# A nanobody against 7,8-dihydroneopterin aldolase

The starting design is a nanobody (VHH) that sits against the strands and helices of a Bacteroidota 7,8-dihydroneopterin aldolase, an enzyme of folate biosynthesis. Every structure and outcome here is computed, and none is measured.

Target sequence: MDVIRLRNIRLYAFHGCLPQETAIGTDYRVDLWVWGDLTQSKKSDNLADTVDYVRLHAIVAREMAQPAKLLEHVVERILQAIWTQEPQVLRAKVRVEKLSPPIGGDVAGVSITVDEYKPN

Starting nanobody: QVQLAESGGGLVQPGGSLRLSCSASGGIDSLKAMGWYRQAPGKQRELVASIASDIVGATNYADSVKGRFTISRDNVEKRVYLEMNNLKPEDTAVYYCNARGRSSDYWGQGTQVTVSS

The two are predicted to dock like this:
Amino acid sequence: MDVIRLRNIRLYAFHGCLPQETAIGTDYRVDLWVWGDLTQSKKSDNLADTVDYVRLHAIVAREMAQPAKLLEHVVERILQAIWTQEPQVLRAKVRVEKLSPPIGGDVAGVSITVDEYKPN
Amino acid sequence: QVQLAESGGGLVQPGGSLRLSCSASGGIDSLKAMGWYRQAPGKQRELVASIASDIVGATNYADSVKGRFTISRDNVEKRVYLEMNNLKPEDTAVYYCNARGRSSDYWGQGTQVTVSS
């Protein structure tokens, strides 16, 4: 299987449970890997036959723009959108990192990483 | 020096609508988000809505205003707006514009919104 990677997608968003997280927001970093069969698009050179990384970015941006309490919940929304909207994707890995989390220490970030095969 | 100017407040009947506007003058270093807060008499200032300044433009709303209020922005004019529909007496408050930089926080002087029969 071939892989498409979007590295270091930077966004500002309002995820979390604490009032300062949801009112103030913070910076996030998202990394996305998708695996699929690109055999058709390699032969055809046709955008309709590939997994379009512009659409992948749009999925990440849209789901990150909607506040969630838990980072794993927004990761789940990203994965479900990929399965639905990019049917050629067979496996996806998503890492969402909240930068400078308000947890009382000098911590650069907190992240959730999920690596799943497309469900049946 | 950064200055925030609100406009559009006033007196309106329940069920009515208002549109608040906020303009920023001066340079905001590393602008991250803009938003609206409100403070009713005897209550603490609370978030109404926020919008991120990046290209994605993520938004967040207080539960009490979801579906009734809409925040939007105009990056060219450096303005943020709050469309308030189906106003209720409990929306009565002074509404403050806020701009958040990387380490700085700027506030407007506030505009009064009164919802009364």
């Amino acid at each position: 299987m071939d892989v498409i990677r979007l590295r270091n997608i930077r966004l500002y968003a309002f995820h979390g449970c604490l009032p300062q997280e949801t009112a103030i927001g913070t910076d996030y970093r998202v990394d996305l890997w998708v695996w699929g069969d690109l055999t058709q698009s390699k032969k055809s050179d046709n955008l309709a036959d590939t997994v379009d990384y512009v659409r992948l970015h749009a999925i990440v941006a849209r789901e990150m723009a909607q506040p969630a309490k838990l980072l794993e919940h927004v990761v789940e929304r990203i994965l479900q959108a990929i399965w639905t909207q990019e049917p050629q994707v067979l496996r996806a890995k998503v890492r969402v990192e909240k930068l400078s989390p308000p947890i009382g220490g000098d911590v650069a970030g907190v992240s959730i990483t999920v690596d799943e095969y497309k469900p049946n | 020096q950064v200055q925030l100017a609100e406009s559009g407040g006033g007196l309106v009947q329940p069920g009515g609508s208002l549109r608040l506007s906020c303009s920023a003058s001066g340079g905001i270093d590393s602008l991250k988000a803009m938003g609206w807060y409100r403070q009713a008499p005897g209550k603490q200032r609370e978030l109404v809505a926020s919008i991120a300044s990046d290209i994605v433009g993520a938004t967040n709303y207080a539960d009490s205003v979801k579906g009734r209020f809409t925040i939007s922005r105009d990056n060219v004019e450096k303005r943020v707006y709050l469309e308030m529909n189906n106003l209720k007496p409990e929306d009565t408050a002074v509404y403050y514009c806020n701009a958040r930089g990387r380490s700085s926080d700027y506030w407007g002087q506030g505009t009064q919104v009164t919802v009364s029969s």

Numbering runs sequentially along each chain and follows no antibody scheme. The nanobody's CDR2 lies across target L11, Y12 and F14 and reaches helix residues A61 and A65. From CDR1, K32 forms a salt bridge with target D27, while framework residues L47 and N60 and CDR3 residue R100 meet target T22 to I24. Each design makes one replacement in the current lead, the best nanobody so far, and is compared with it.

## 1. Design S50T

S50T comes out ahead in the prediction and becomes the current lead. In CDR2, the serine rests against target F14 and hydrogen-bonds to the backbone of target A23. Threonine keeps the first contact and loses the second. Its extra methyl group may suit the aromatic ring well enough to outweigh the lost bond.

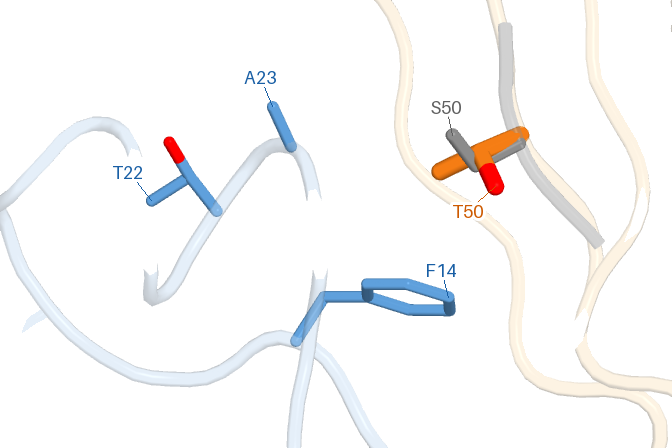
S50T beside target F14, T22 and A23, with the old side chain in gray, the new one in orange and target residues in blue. Dashes in these pictures mark polar contacts in a single prediction; the text follows the consensus of the predictions, so the two can differ.

## 2. Design T59S

With T59S, predicted affinity is higher, and the replacement is carried forward. Both threonine and serine at this CDR2 position only graze target F14, A65 and P67. The contacts do not explain the gain, though a smaller side chain may let the neighboring residues settle more easily.

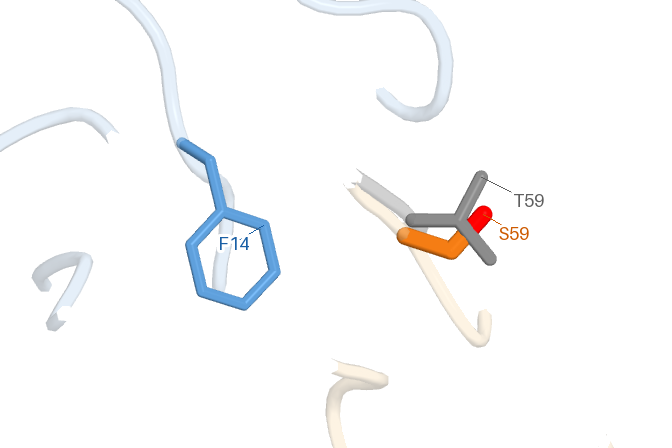
T59S with target F14.

## 3. Design A58Y

A58Y underperforms badly in silico and is dropped. The CDR2 alanine nestles among target A13, F14 and A65, whereas the tyrosine design cannot be placed reliably on the target. A space that fits a methyl group probably has no room for a phenol ring.

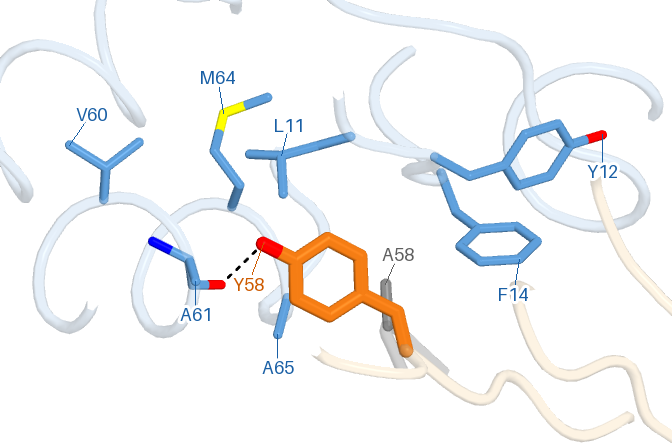
A58Y among target L11, Y12, F14, V60, A61, M64 and A65.

## 4. Design V56L

Predicted affinity is much lower for V56L, so valine stays. This CDR2 residue fills a nonpolar patch between target L11 on the strand and A61 and A65 on the helix. Leucine keeps all three contacts and adds target M64. Reaching further is evidently no advantage, which suggests that the patch suits valine's short, branched shape.

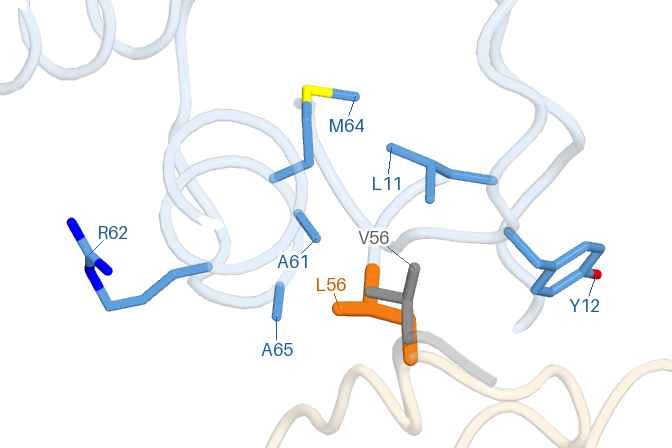
V56L with target L11, Y12, A61, R62, M64 and A65.

## 5. Design S59L

S59L is far less likely to bind, by the model, and is set aside. Like serine, leucine only brushes target F14, A65 and P67. Elsewhere, nanobody Y37 gains contact with target A23, and nanobody R100 hydrogen-bonds to target Y12. These changes do not account for the loss, but the order of serine, threonine and leucine suggests that position 59 prefers a small, polar residue.

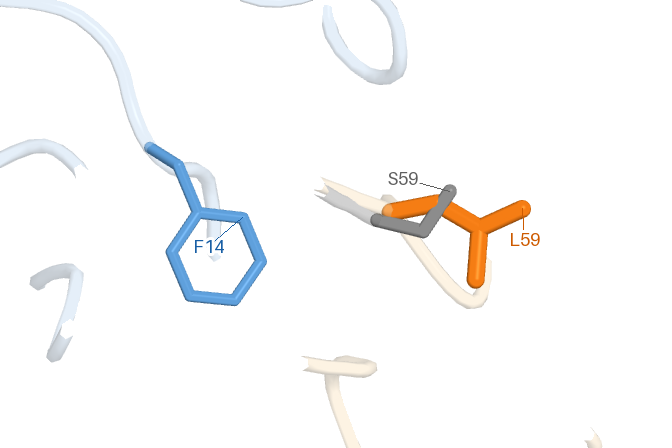
S59L with target F14.

## 6. Design A52Y

A52Y falls far behind in the prediction, leaving the current lead unchanged. The CDR2 alanine lies against the rings of target Y12 and F14. With tyrosine, no dependable binding arrangement emerges, probably because a third ring cannot fit where the two surfaces approach so closely.

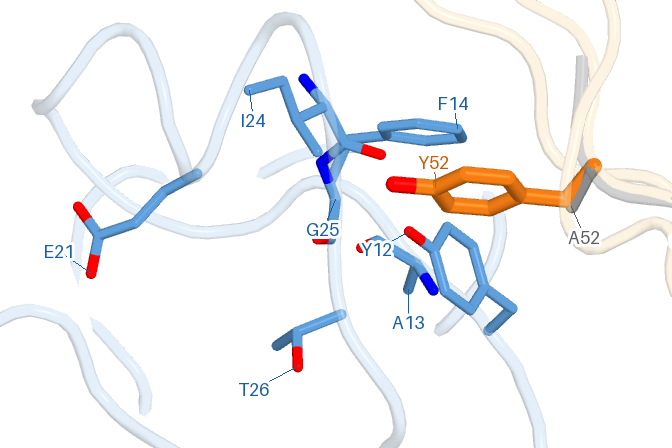
A52Y laid onto the earlier design's pose, with target Y12, A13, F14, E21, I24, G25 and T26.

## 7. Design K32M

For K32M, predicted affinity drops sharply, and lysine is retained. In CDR1, it leans on target Y12 and pairs its positive charge with target D27. Methionine touches both residues but cannot form the salt bridge. Nanobody R102 pairs with D27 instead, without rescuing the design, so the charge appears to be most useful when it comes from position 32.

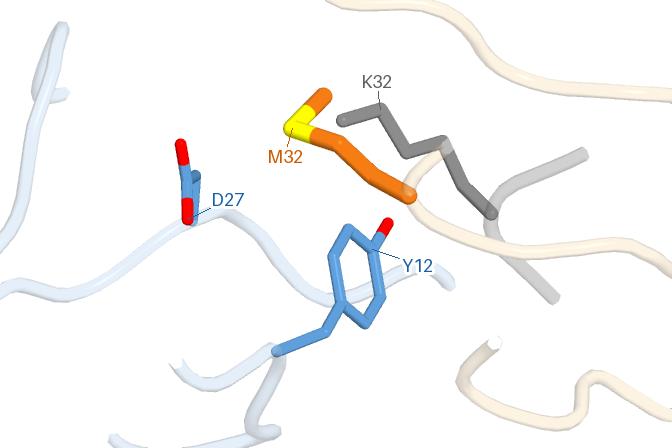
K32M with target Y12 and D27.

## 8. Design D54A

D54A strongly underperforms the current lead in silico and is discarded. The CDR2 aspartate hydrogen-bonds to the backbone of target Y12, and with alanine the complex has no trustworthy predicted arrangement. A short polar side chain may be needed to hold this part of the loop in register with the target strand.

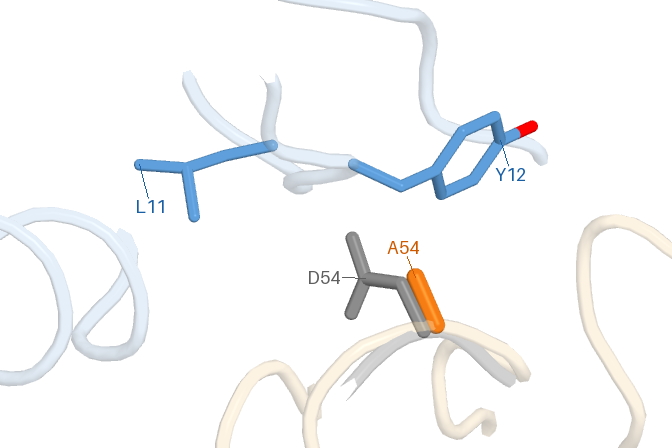
D54A with target L11 and Y12.

## 9. Design A52T

By the model, A52T is much less likely to bind, and alanine remains. Threonine is far smaller than the tyrosine tried here earlier, yet this design also lacks a reliable placement. Together, the two results suggest that the space against target Y12 and F14 is too tight even for a modest branched side chain.

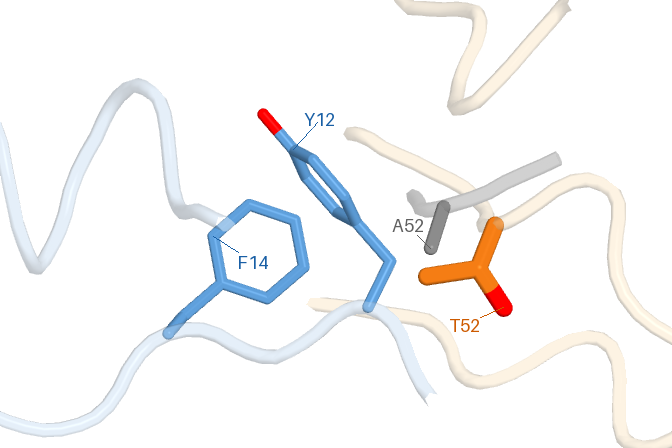
A52T with target Y12 and F14.

## 10. Design I51N

I51N comes out behind in the prediction and is not kept. Isoleucine and asparagine both make only glancing contact with target F14, so the interface offers no explanation. Isoleucine at this point in CDR2 commonly faces the nanobody's own core, and a polar amide might support the loop less well.

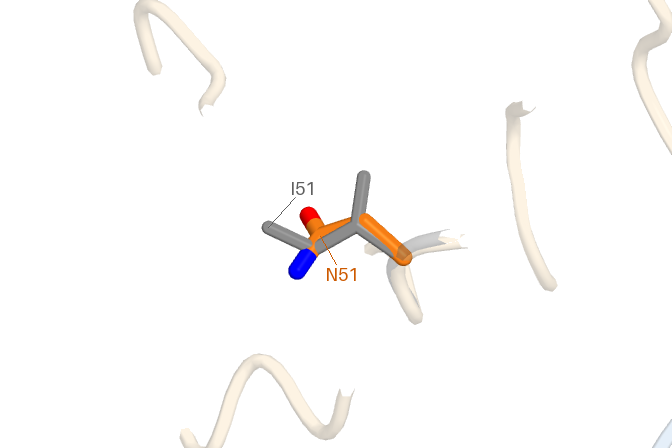
I51N, with no target residue close enough to be drawn.

## 11. Design V56E

V56E has far lower predicted affinity, and the current lead stands. Glutamate still touches target L11 and A61 but loses valine's contact with target A65. Placing a carboxylate on this nonpolar patch is likely to be costly. Like leucine, glutamate is also longer than valine, so poor fit may contribute in both cases.

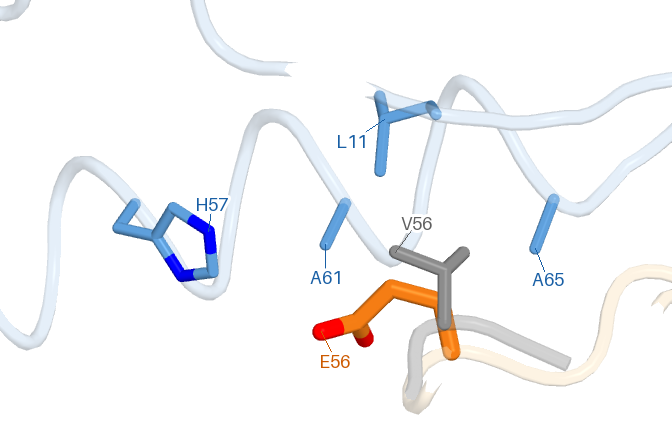
V56E with target L11, H57, A61 and A65.

## 12. Design I55Y

I55Y outperforms the current lead in silico and takes its place. The CDR2 isoleucine has no lasting contact with the target. Tyrosine lies against target H57 and hydrogen-bonds both to that residue and to the backbone of target R10. A long aromatic side chain with a polar tip seems well suited to linking helix and strand at the edge of the site.

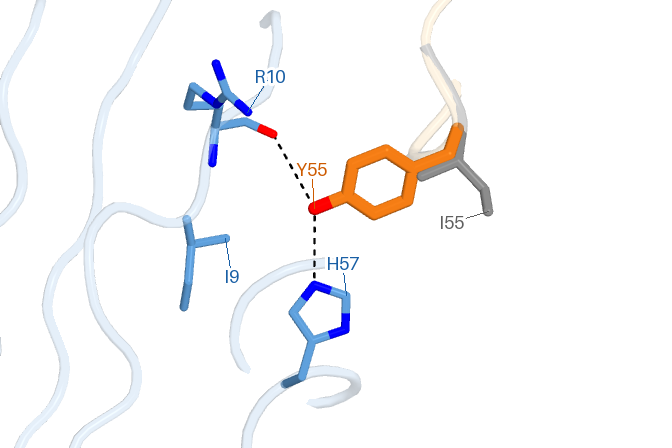
I55Y with target I9, R10 and H57.

## 13. Design A33P

A33P trails by a wide margin in the prediction and is dropped. In the current lead, this CDR1 alanine only skims target Y12 and F14, whereas proline presses against both and against target I24. Nanobody T50 gains contact with target A23, including a hydrogen bond to its backbone, while nanobody A58 loses target A13. Proline's rigid ring and missing backbone NH may distort CDR1 and shift the neighboring CDR2.

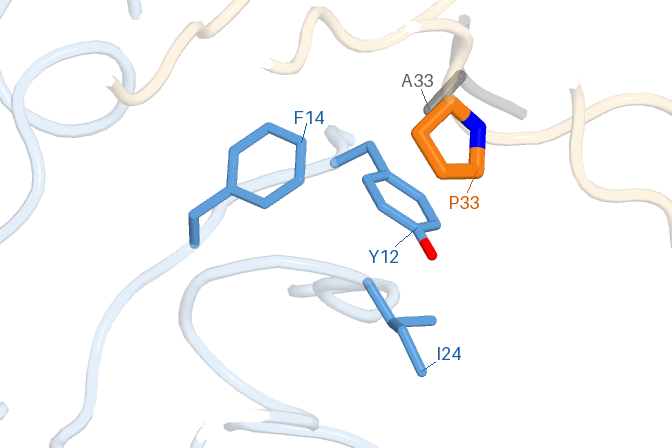
A33P with target Y12, F14 and I24.

## 14. Design I28T

Predicted affinity is about the same with I28T, and the replacement is not carried forward. Neither side chain at this CDR1 position makes steady contact with the target, which may be why exchanging a hydrophobic residue for a polar one matters so little.

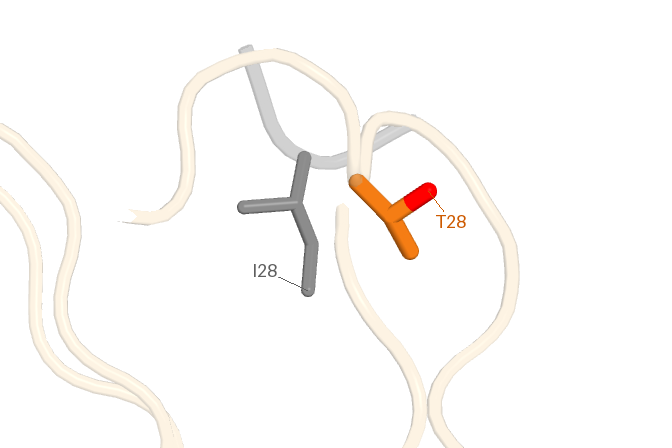
I28T, with no target residue near enough to be drawn.

## 15. Design G101T

G101T comes out roughly level in the prediction, so glycine stays. Neither residue at this CDR3 position engages the target consistently. The adjacent nanobody R102 gains a salt bridge with target D27, to no evident benefit, perhaps because nanobody K32 already supplies a partner for that charge.

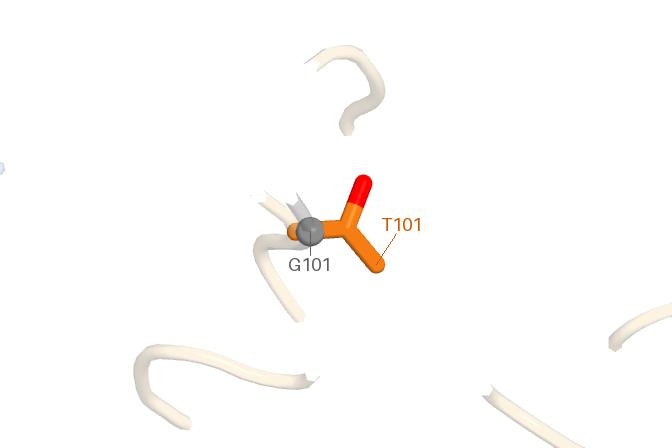
G101T, with no target residue close enough to be drawn.

## 16. Design D54E

D54E is far less likely to bind, by the model, and aspartate is kept. Glutamate preserves both the contact with target Y12 and the hydrogen bond to its backbone, and it also reaches target L11. Meanwhile, nanobody V56 loses target L11 and A65. The extra methylene may push valine off its patch. Taken with the alanine result, this suggests that position 54 needs both aspartate's polarity and its length.

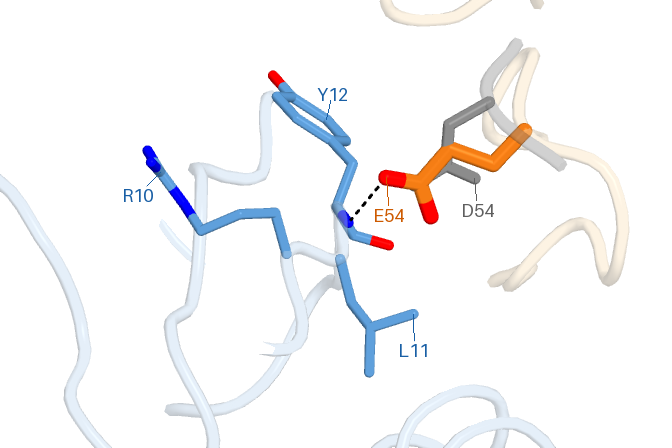
D54E with target R10, L11 and Y12.

## The final design

The best design overall is S50T + I55Y + T59S. It comes out far ahead of the starting nanobody in the prediction, and its interface is modelled with confidence.

Final nanobody: QVQLAESGGGLVQPGGSLRLSCSASGGIDSLKAMGWYRQAPGKQRELVATIASDYVGASNYADSVKGRFTISRDNVEKRVYLEMNNLKPEDTAVYYCNARGRSSDYWGQGTQVTVSS

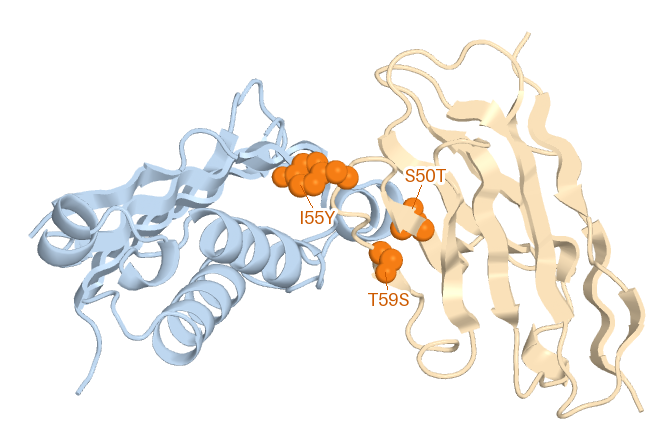
The whole final complex, with the target in pale blue, the nanobody in pale orange and the side chains that differ from the start as orange spheres.

## What this target wants from a binder

The predictions favor a close-fitting CDR2 spread over target Y12, F14 and the adjoining helix. In the nanobody, that means alanine at 52 and 58, threonine at 50 against target F14, and a compact valine at 56 on target L11, A61 and A65. Serine is preferred at 59 and isoleucine at 51, although both scarcely meet the target.

The favored polar contacts come from a lysine at 32 for target D27, an aspartate at 54 for the backbone of target Y12, and a tyrosine at 55 for target H57 and the backbone of R10. Nanobody L47, N60 and R100 complete the modelled interface along target T22 to I24, with N60 also touching target F14 and P67, but their side-chain preferences are untested.

The predictions argue against added bulk at nanobody positions 52, 56, 58 and 59, proline at 33, a neutral residue at 32, and shortening or lengthening the side chain at 54. New contacts at the snug center of the site are no guarantee of higher predicted affinity. The one large side chain that helps sits at the edge, where it finds partners its predecessor does not engage.